# A nanobody against ribosomal protein bL21, one substitution at a time

Our target is large ribosomal subunit protein bL21, from Bacteria candidate phyla.

Here is its sequence: MSKYAIIETGGKQYRVEEGQPVITERLPDSQAGSKVAFDRVLVIGAEGKTKIGQPYVKGAKVSGTVAAEFKGEKIKVFKYKRKTRQARRRGHRQIYTKTLIQEIRG

And here is the starting nanobody: QVQLQESGGGLVQAGGSLRLSCTTSGFTVSDADISWFRQAPGEEREFVGAITLSGGEIDYADSVKGRFTISRDNAKNTFYLQMNSLKTEDTAVYYCAKGEYQIIGGRPGSYDYWGQGTQVTVSS

Modelled complex:
Amino acid sequence: MSKYAIIETGGKQYRVEEGQPVITERLPDSQAGSKVAFDRVLVIGAEGKTKIGQPYVKGAKVSGTVAAEFKGEKIKVFKYKRKTRQARRRGHRQIYTKTLIQEIRG
Amino acid sequence: QVQLQESGGGLVQAGGSLRLSCTTSGFTVSDADISWFRQAPGEEREFVGAITLSGGEIDYADSVKGRFTISRDNAKNTFYLQMNSLKTEDTAVYYCAKGEYQIIGGRPGSYDYWGQGTQVTVSS
Repeated sequence: MSKYAIIETGGKQYRVEEGQPVITERLPDSQAGSKVAFDRVLVIGAEGKTKIGQPYVKGAKVSGTVAAEFKGEKIKVFKYKRKTRQARRRGHRQIYTKTLIQEIRG
Repeated sequence: QVQLQESGGGLVQAGGSLRLSCTTSGFTVSDADISWFRQAPGEEREFVGAITLSGGEIDYADSVKGRFTISRDNAKNTFYLQMNSLKTEDTAVYYCAKGEYQIIGGRPGSYDYWGQGTQVTVSS
């Protein structure tokens, strides 16, 4: 069992492993090549040991390099015909950041 | 090597204003985010606000929102914290800080470089 962490960003939790990518909602002012560190680490697990934060593991950081920023697919408003219901707006695309995780410290 | 130095602290009356400076070297100001923290006696360091690399996403703690403004001057390698409508609870040592990496989450223990701090005292 390799080292993993559960991080929190943007109100959501993500499981990450060293050497693996993670896809999150957009990170502020990040572009390909940006070096980032996630410091809100809820859990670190390695080889039968688990550290659980209160709420965050003290001193822990998960570092990586942003690989890409991209838009998700357009969200379609699916119409079941309801007489009074209107499609709200145009399609709306969520922006995501792909980050290659390099080190889980903690 | 990254260096940060705060200045501009002092004694000010409640309701007054004060502008702090964070003079920097060892990195490109236009490519960096800087965070401001403060620490009252006997307390842990508290996040005040951060300016992102583009300057378009500026974040503030709820306790100072609407009263404090962060800005930067790339030509002078300096970041500013404009503090308005000061309250006695704003009394603290104020620090600017930077991580080796961009910190997502803003916890004080995550920052690698700190200034020496500047004292702000707000009297009633």

Every structure and every effect on binding that follows is computed, not measured.

## CDR2 and CDR3 on the target's loops and strands

We begin with p.Glu57Met, numbering the nanobody sequentially along its chain. Glu57, in CDR2, rests against the target's Pro28. Built from the starting design, our first parent, this candidate is predicted to be by far the weaker binder. It finds no reliable placement, so we can only suspect that the glutamate's charge matters.

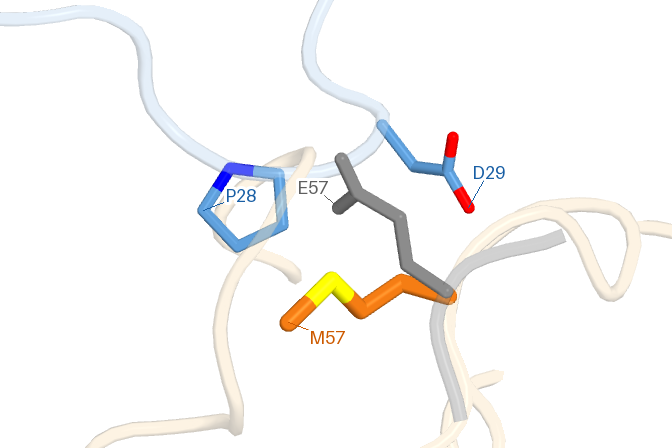
Here p.Glu57Met is overlaid on the parent's pose near target Pro28 and Asp29, with the old side chain gray, the new one orange and target residues blue. Each close-up shows one of several predicted models, with close polar atoms joined by dashes; the description keeps to bonds found in a majority of the models.

Now take p.Gln102Tyr, in CDR3. Gln102 hydrogen-bonds to the target's Ser30 and Pro28 backbone, touches Val36, and pairs backbone to backbone with Lys35 and Ala37. Compared with the parent, the substitution is predicted to reduce affinity sharply. No convincing complex emerges. A rigid ring probably cannot reproduce glutamine's polar contacts without disturbing the backbone pairing.

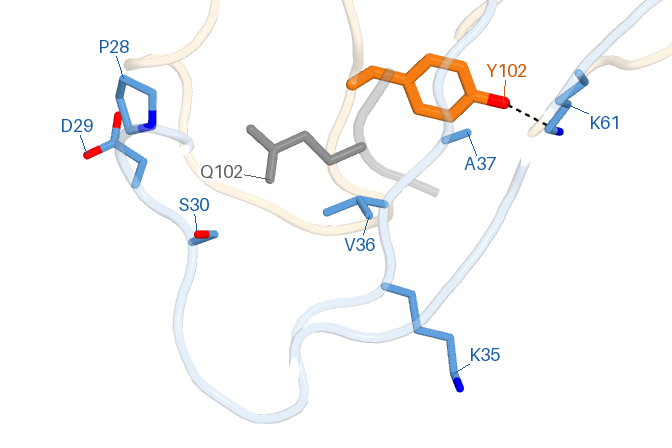
We see p.Gln102Tyr among target residues including Pro28, Ser30, Lys35 and Ala37.

Back in CDR2, p.Thr52Lys replaces a threonine that touches and hydrogen-bonds to the target's Asp29. With lysine in place, the modelled binder roughly matches the parent, which we keep. Lys52 still touches Asp29, but without the hydrogen bond. The binder's Ser54 also lets go of Asp29, and its Glu57 leaves target Pro28. Perhaps a positive charge near the aspartate offsets those losses.

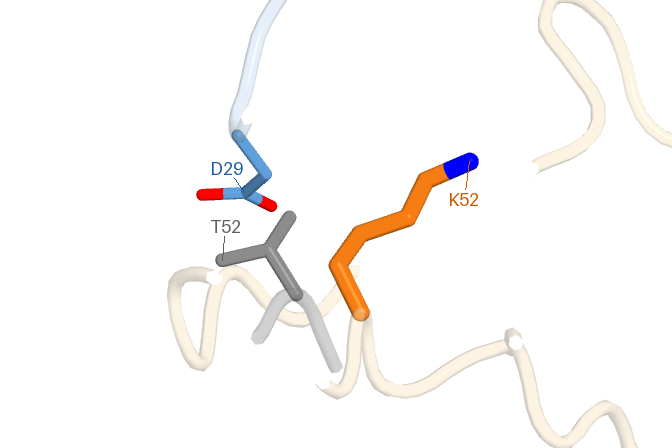
This is p.Thr52Lys beside target Asp29.

With p.Ile103Glu, we change a CDR3 residue lying against the target's Asp39. This candidate is expected to bind much more weakly than its parent. Its position on the target is uncertain, but repulsion between neighbouring carboxylates and lost packing are both plausible causes.

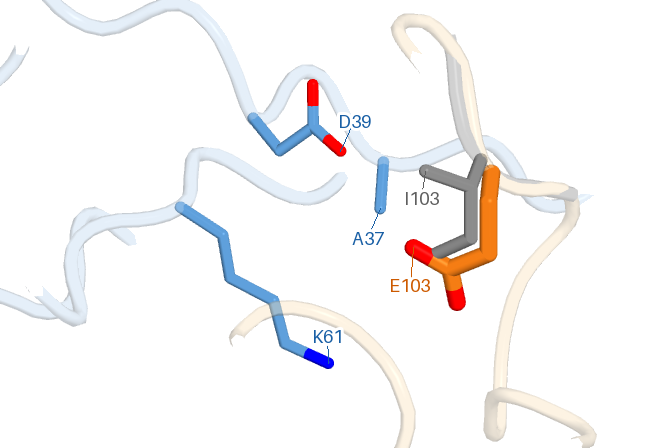
Target Ala37, Asp39 and Lys61 appear around p.Ile103Glu.

## CDR2 at the target's Pro28 and Asp29

Consider p.Thr52Phe, which again removes the threonine bonded to target Asp29. Relative to the parent, it is predicted to enhance affinity, and we carry it forward. The ring lies against both Pro28 and Asp29. The binder's Glu57 gains a salt bridge to target Arg26 and a backbone hydrogen bond to Asp29, while its Ser54 loses its bonds to Asp29. Aromatic rings stack well on proline, which may help seat the whole loop.

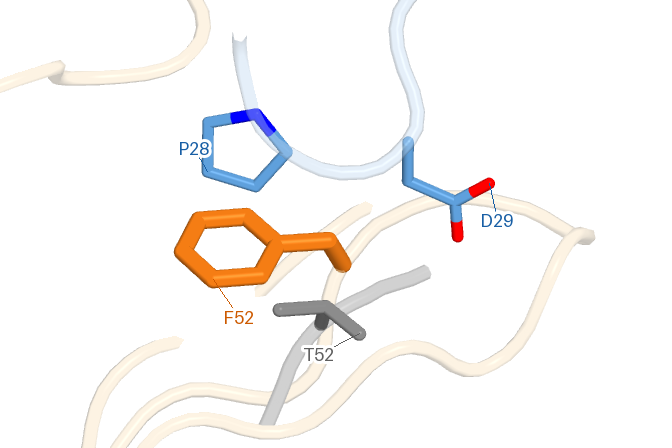
Here p.Thr52Phe is drawn with target Pro28 and Asp29.

Then p.Phe52Val exchanges that ring, resting on target Pro28 and Asp29, for a small branched group. With valine in place, the binder is predicted to underperform the parent. Val52 reaches only Asp29, and the binder's Gly56 loses its backbone hydrogen bond to that residue. Being hydrophobic is apparently not enough here.

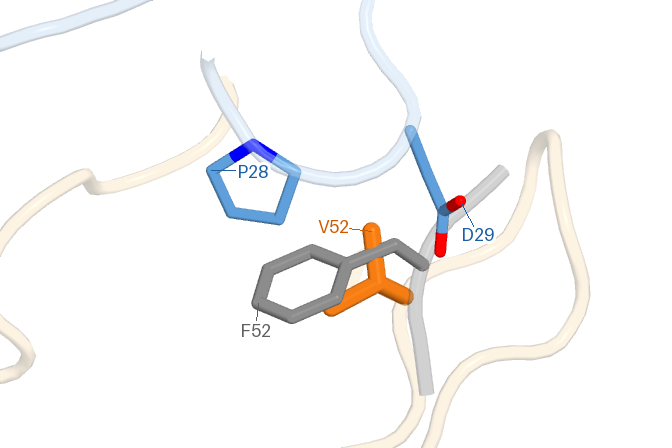
We see p.Phe52Val next to target Pro28 and Asp29.

Next door, p.Leu53Arg replaces a leucine that leans on target Asp29. Of candidate and parent, the candidate is computed to be much the weaker binder. It has no dependable pose. You might have expected a salt bridge, but this spot may simply accommodate a long, charged side chain poorly.

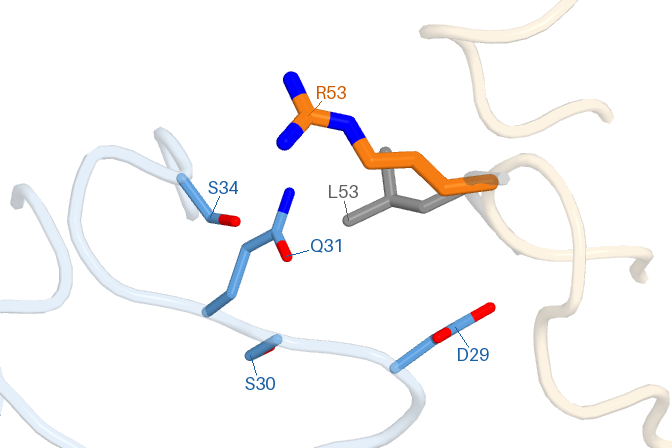
The p.Leu53Arg variant is overlaid on the parent's pose near target Asp29, Ser30, Gln31 and Ser34.

## The C-terminal side of CDR3

In p.Gly109Glu, we alter a glycine with no consistent target contact. The substitution is predicted to preserve the parent's affinity, and we leave it behind. Glutamate finds no steady partner either, although the binder's Ile104 now touches target Pro28. The position seems to lie outside the interface.

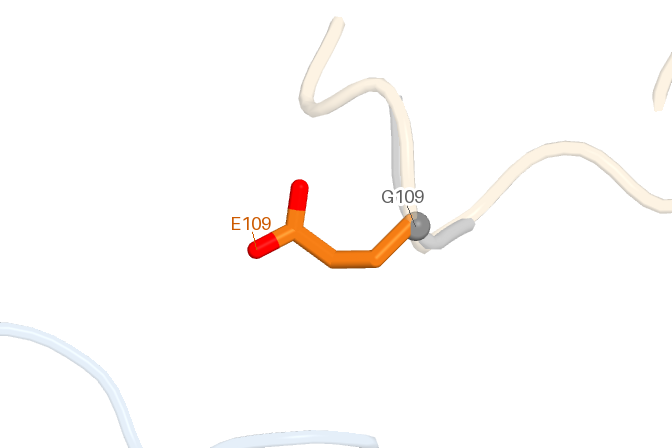
This is p.Gly109Glu, with no target residue near enough to draw.

Further along, p.Asp112Tyr replaces an aspartate that forms a salt bridge with target Lys61. With tyrosine there, the modelled binder falls far below the parent. It cannot be placed with confidence. Losing the charge pair is a likely reason, though the ring's bulk could contribute.

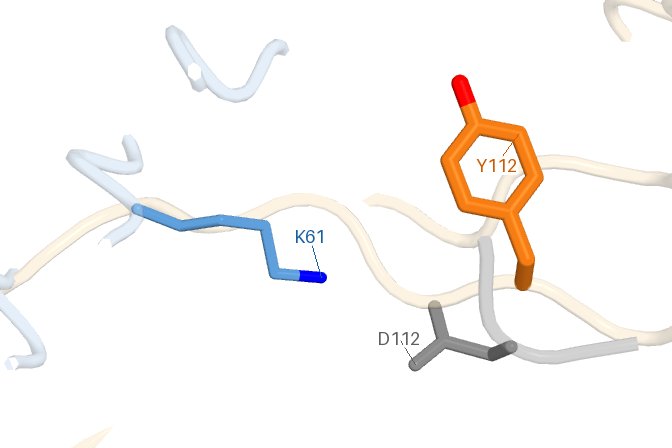
Here p.Asp112Tyr is superimposed on the parent's pose beside target Lys61.

## Around the target's Asp29 and Asp39

We return to CDR2 with p.Leu53Gly, removing the side chain that leans on target Asp29. This candidate is predicted to be the stronger binder, so it becomes the parent, carrying both Phe52 and Gly53. Glycine only grazes Asp29. The binder's Phe52 loses contact with that aspartate, and its Glu57 loses a backbone hydrogen bond to it, but the charges of Glu57 and Asp29 also move apart. Glycine's flexibility may let the loop relieve that repulsion.

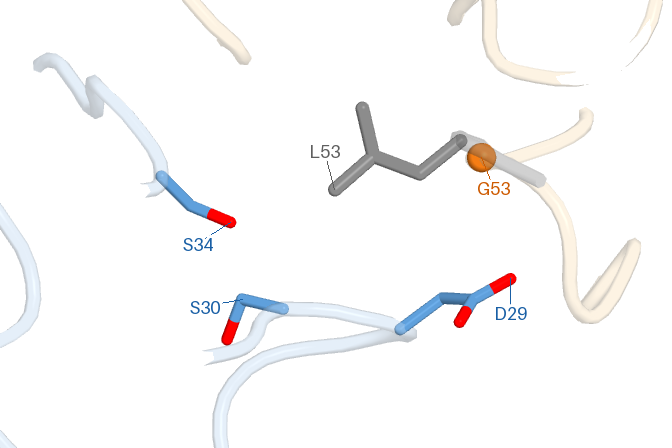
Target Asp29, Ser30 and Ser34 are drawn with p.Leu53Gly.

Now comes p.Gly55Gln, at a CDR2 glycine whose backbone hydrogen-bonds to target Asp29. Predicted affinity stays about level with the parent's, so we keep glycine. The glutamine merely brushes the target's Arg26, Asp29 and Gln31, and the backbone bond is gone. These contacts do not explain why that loss costs so little.

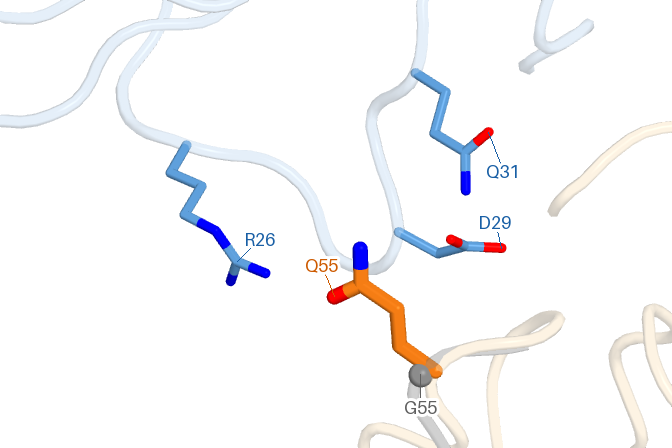
We see p.Gly55Gln near target Arg26, Asp29 and Gln31.

Over in CDR3, p.Ser110Gly removes a serine that touches and hydrogen-bonds to target Asp39 while its backbone bonds to target Lys61. With glycine in place, the binder is predicted to underperform the parent badly. No trustworthy arrangement appears. The missing hydroxyl probably matters, and the loop may also become too loose.

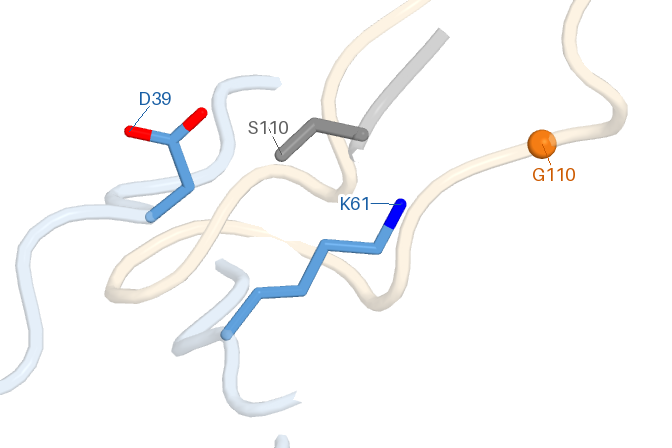
The p.Ser110Gly variant is laid over the parent's pose by target Asp39 and Lys61.

With p.Gly55Tyr, we revisit the CDR2 glycine whose backbone bonds to target Asp29. The candidate is computed to be neither stronger nor weaker, and the parent stays. Tyrosine keeps the bond and also rests against Asp29. Together with the glutamine result, this suggests a position with room to spare and little to gain.

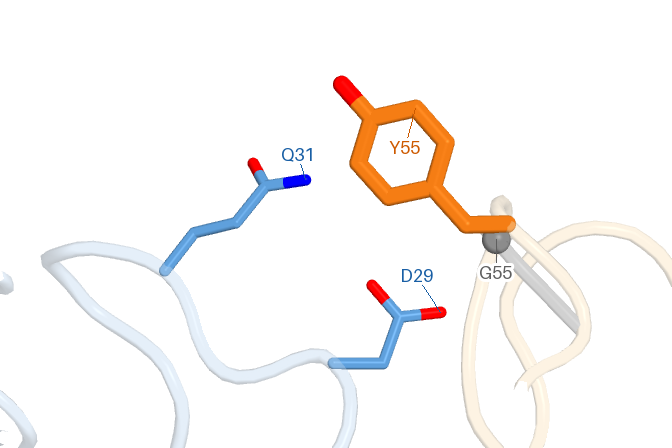
This is p.Gly55Tyr beside target Asp29 and Gln31.

In CDR3, p.Ile103Leu swaps the residue lying against target Asp39 for its isomer. Compared with the parent, it is predicted to reduce affinity greatly. There is no reliable complex to inspect. Since glutamate also fares poorly, we might infer that isoleucine's branching close to the backbone matters, as it favors the extended shape needed for strand pairing.

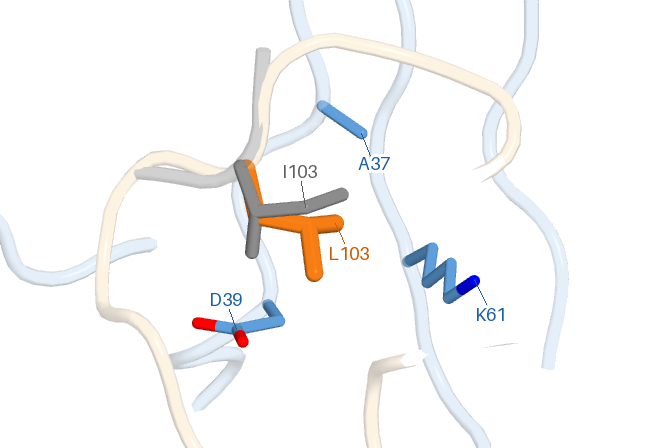
Here p.Ile103Leu appears with target Ala37, Asp39 and Lys61.

## Along the target's loop from Arg26 to Asp29

Take p.Glu57Phe. In this parent, Glu57 forms a salt bridge with target Arg26, touches Pro28 and hydrogen-bonds to the Asp29 backbone. With phenylalanine there, the modelled binder trails the parent by a wide margin, and its placement is unresolved. Like methionine, phenylalanine offers a greasy surface but no carboxylate, which suggests that the polar interactions are what count.

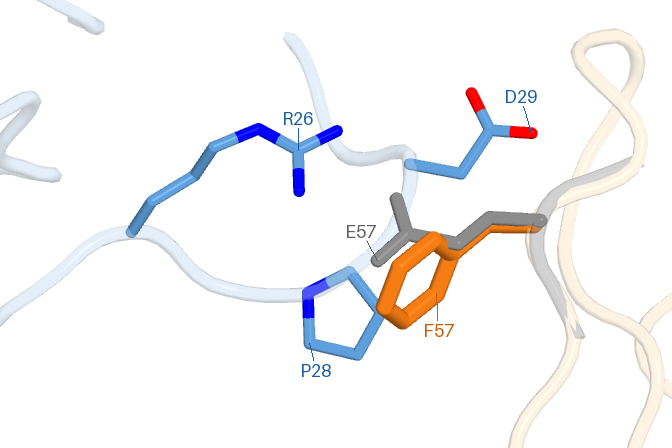
We see p.Glu57Phe overlaid on the parent's pose near target Arg26, Pro28 and Asp29.

Then p.Ile104Ser changes a CDR3 residue that nestles against the target's Leu27 and Phe38 and pairs with the backbone of Ala37 and Asp39. This candidate is expected to bind far more weakly than the parent. It settles into no clear pose. Serine could make the same backbone bonds, so lost hydrophobic packing is the likelier cause.

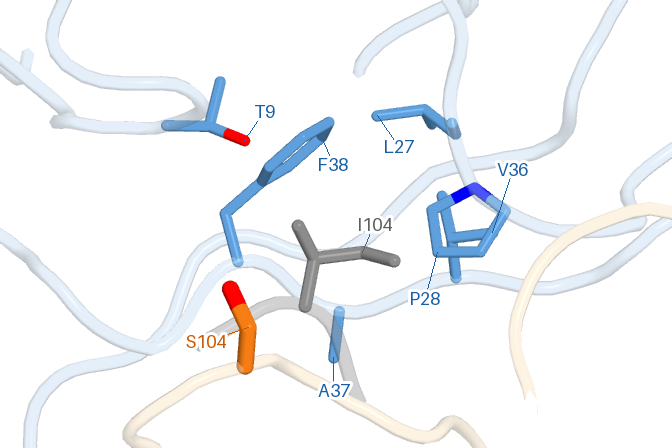
Here p.Ile104Ser is superimposed on the parent's pose among target residues including Leu27, Ala37 and Phe38.

In CDR2, p.Phe52Ile replaces the ring resting on target Pro28. It is predicted to reduce affinity steeply from the parent's. The nanobody shifts, and Ile52 only skims target Arg93. The binder's Ile104 loses target Leu27, and its Arg107 loses target Arg40. As with valine, a branched aliphatic group seems a poor stand-in for a flat ring.

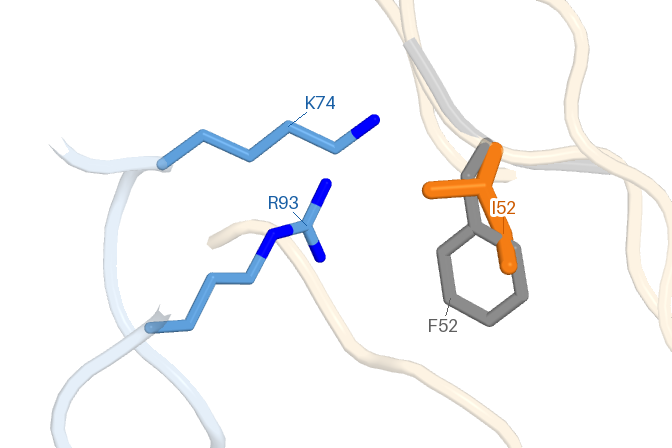
For p.Phe52Ile, the parent is overlaid on the new pose, with target Lys74 and Arg93 drawn.

With p.Gly53Asp, we put a side chain on the CDR2 glycine that grazes target Asp29. This binder is predicted to underperform the parent severely. Asp53 makes a backbone hydrogen bond to Asp29, and the binder's Phe52 touches that residue again, but the carboxylates now sit close together. Their repulsion, perhaps with lost flexibility, probably outweighs the gains.

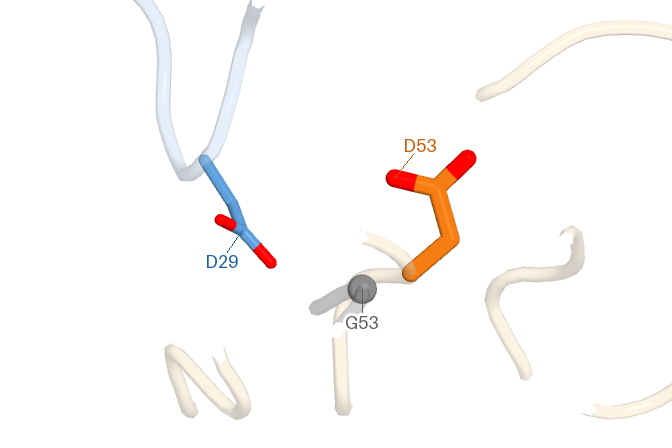
This is p.Gly53Asp next to target Asp29.

## The whole interface

Our best design carries p.Thr52Phe and p.Leu53Gly. It is predicted to bind far better than the start, with moderate confidence in the modelled interface.

Here is its sequence: QVQLQESGGGLVQAGGSLRLSCTTSGFTVSDADISWFRQAPGEEREFVGAIFGSGGEIDYADSVKGRFTISRDNAKNTFYLQMNSLKTEDTAVYYCAKGEYQIIGGRPGSYDYWGQGTQVTVSS

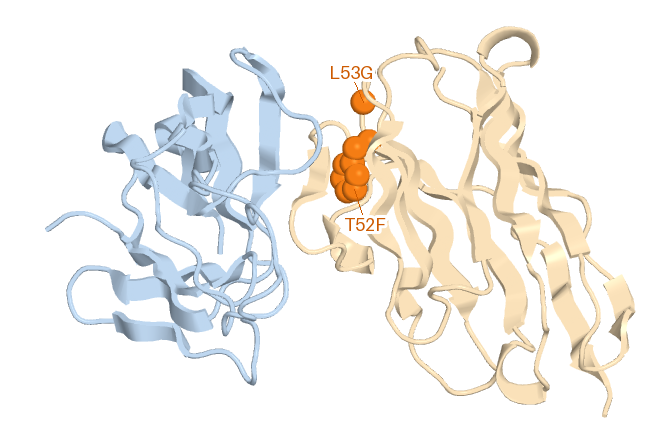
The whole complex shows the target in pale blue and the binder in pale orange, with the changed positions, 52 and 53, as orange spheres.

So what does this target want? The predictions favor a CDR3 that pairs its backbone with the target from Lys35 to Asp39. On the binder, that means polar Gln102, branched Ile103, hydrophobic Ile104 and the hydroxyl of Ser110. They also favor keeping Asp112, although its salt bridge is not among the final contacts. The binder's Tyr101 and Arg107 lie broadly against the target, but no candidate tests them.

In CDR2, the predictions favor an aromatic ring at 52 against target Pro28, glycine at 53, and glutamate at 57 facing target Arg26. Binder positions 55 and 109 tolerate the substitutions tried, without benefit. The things to avoid, on these predictions, are acidic side chains crowding the target's Asp29 or Asp39, hydrophobic replacements for salt-bridging residues, and changes of shape at binder positions 102 to 104, even one as small as isoleucine to leucine.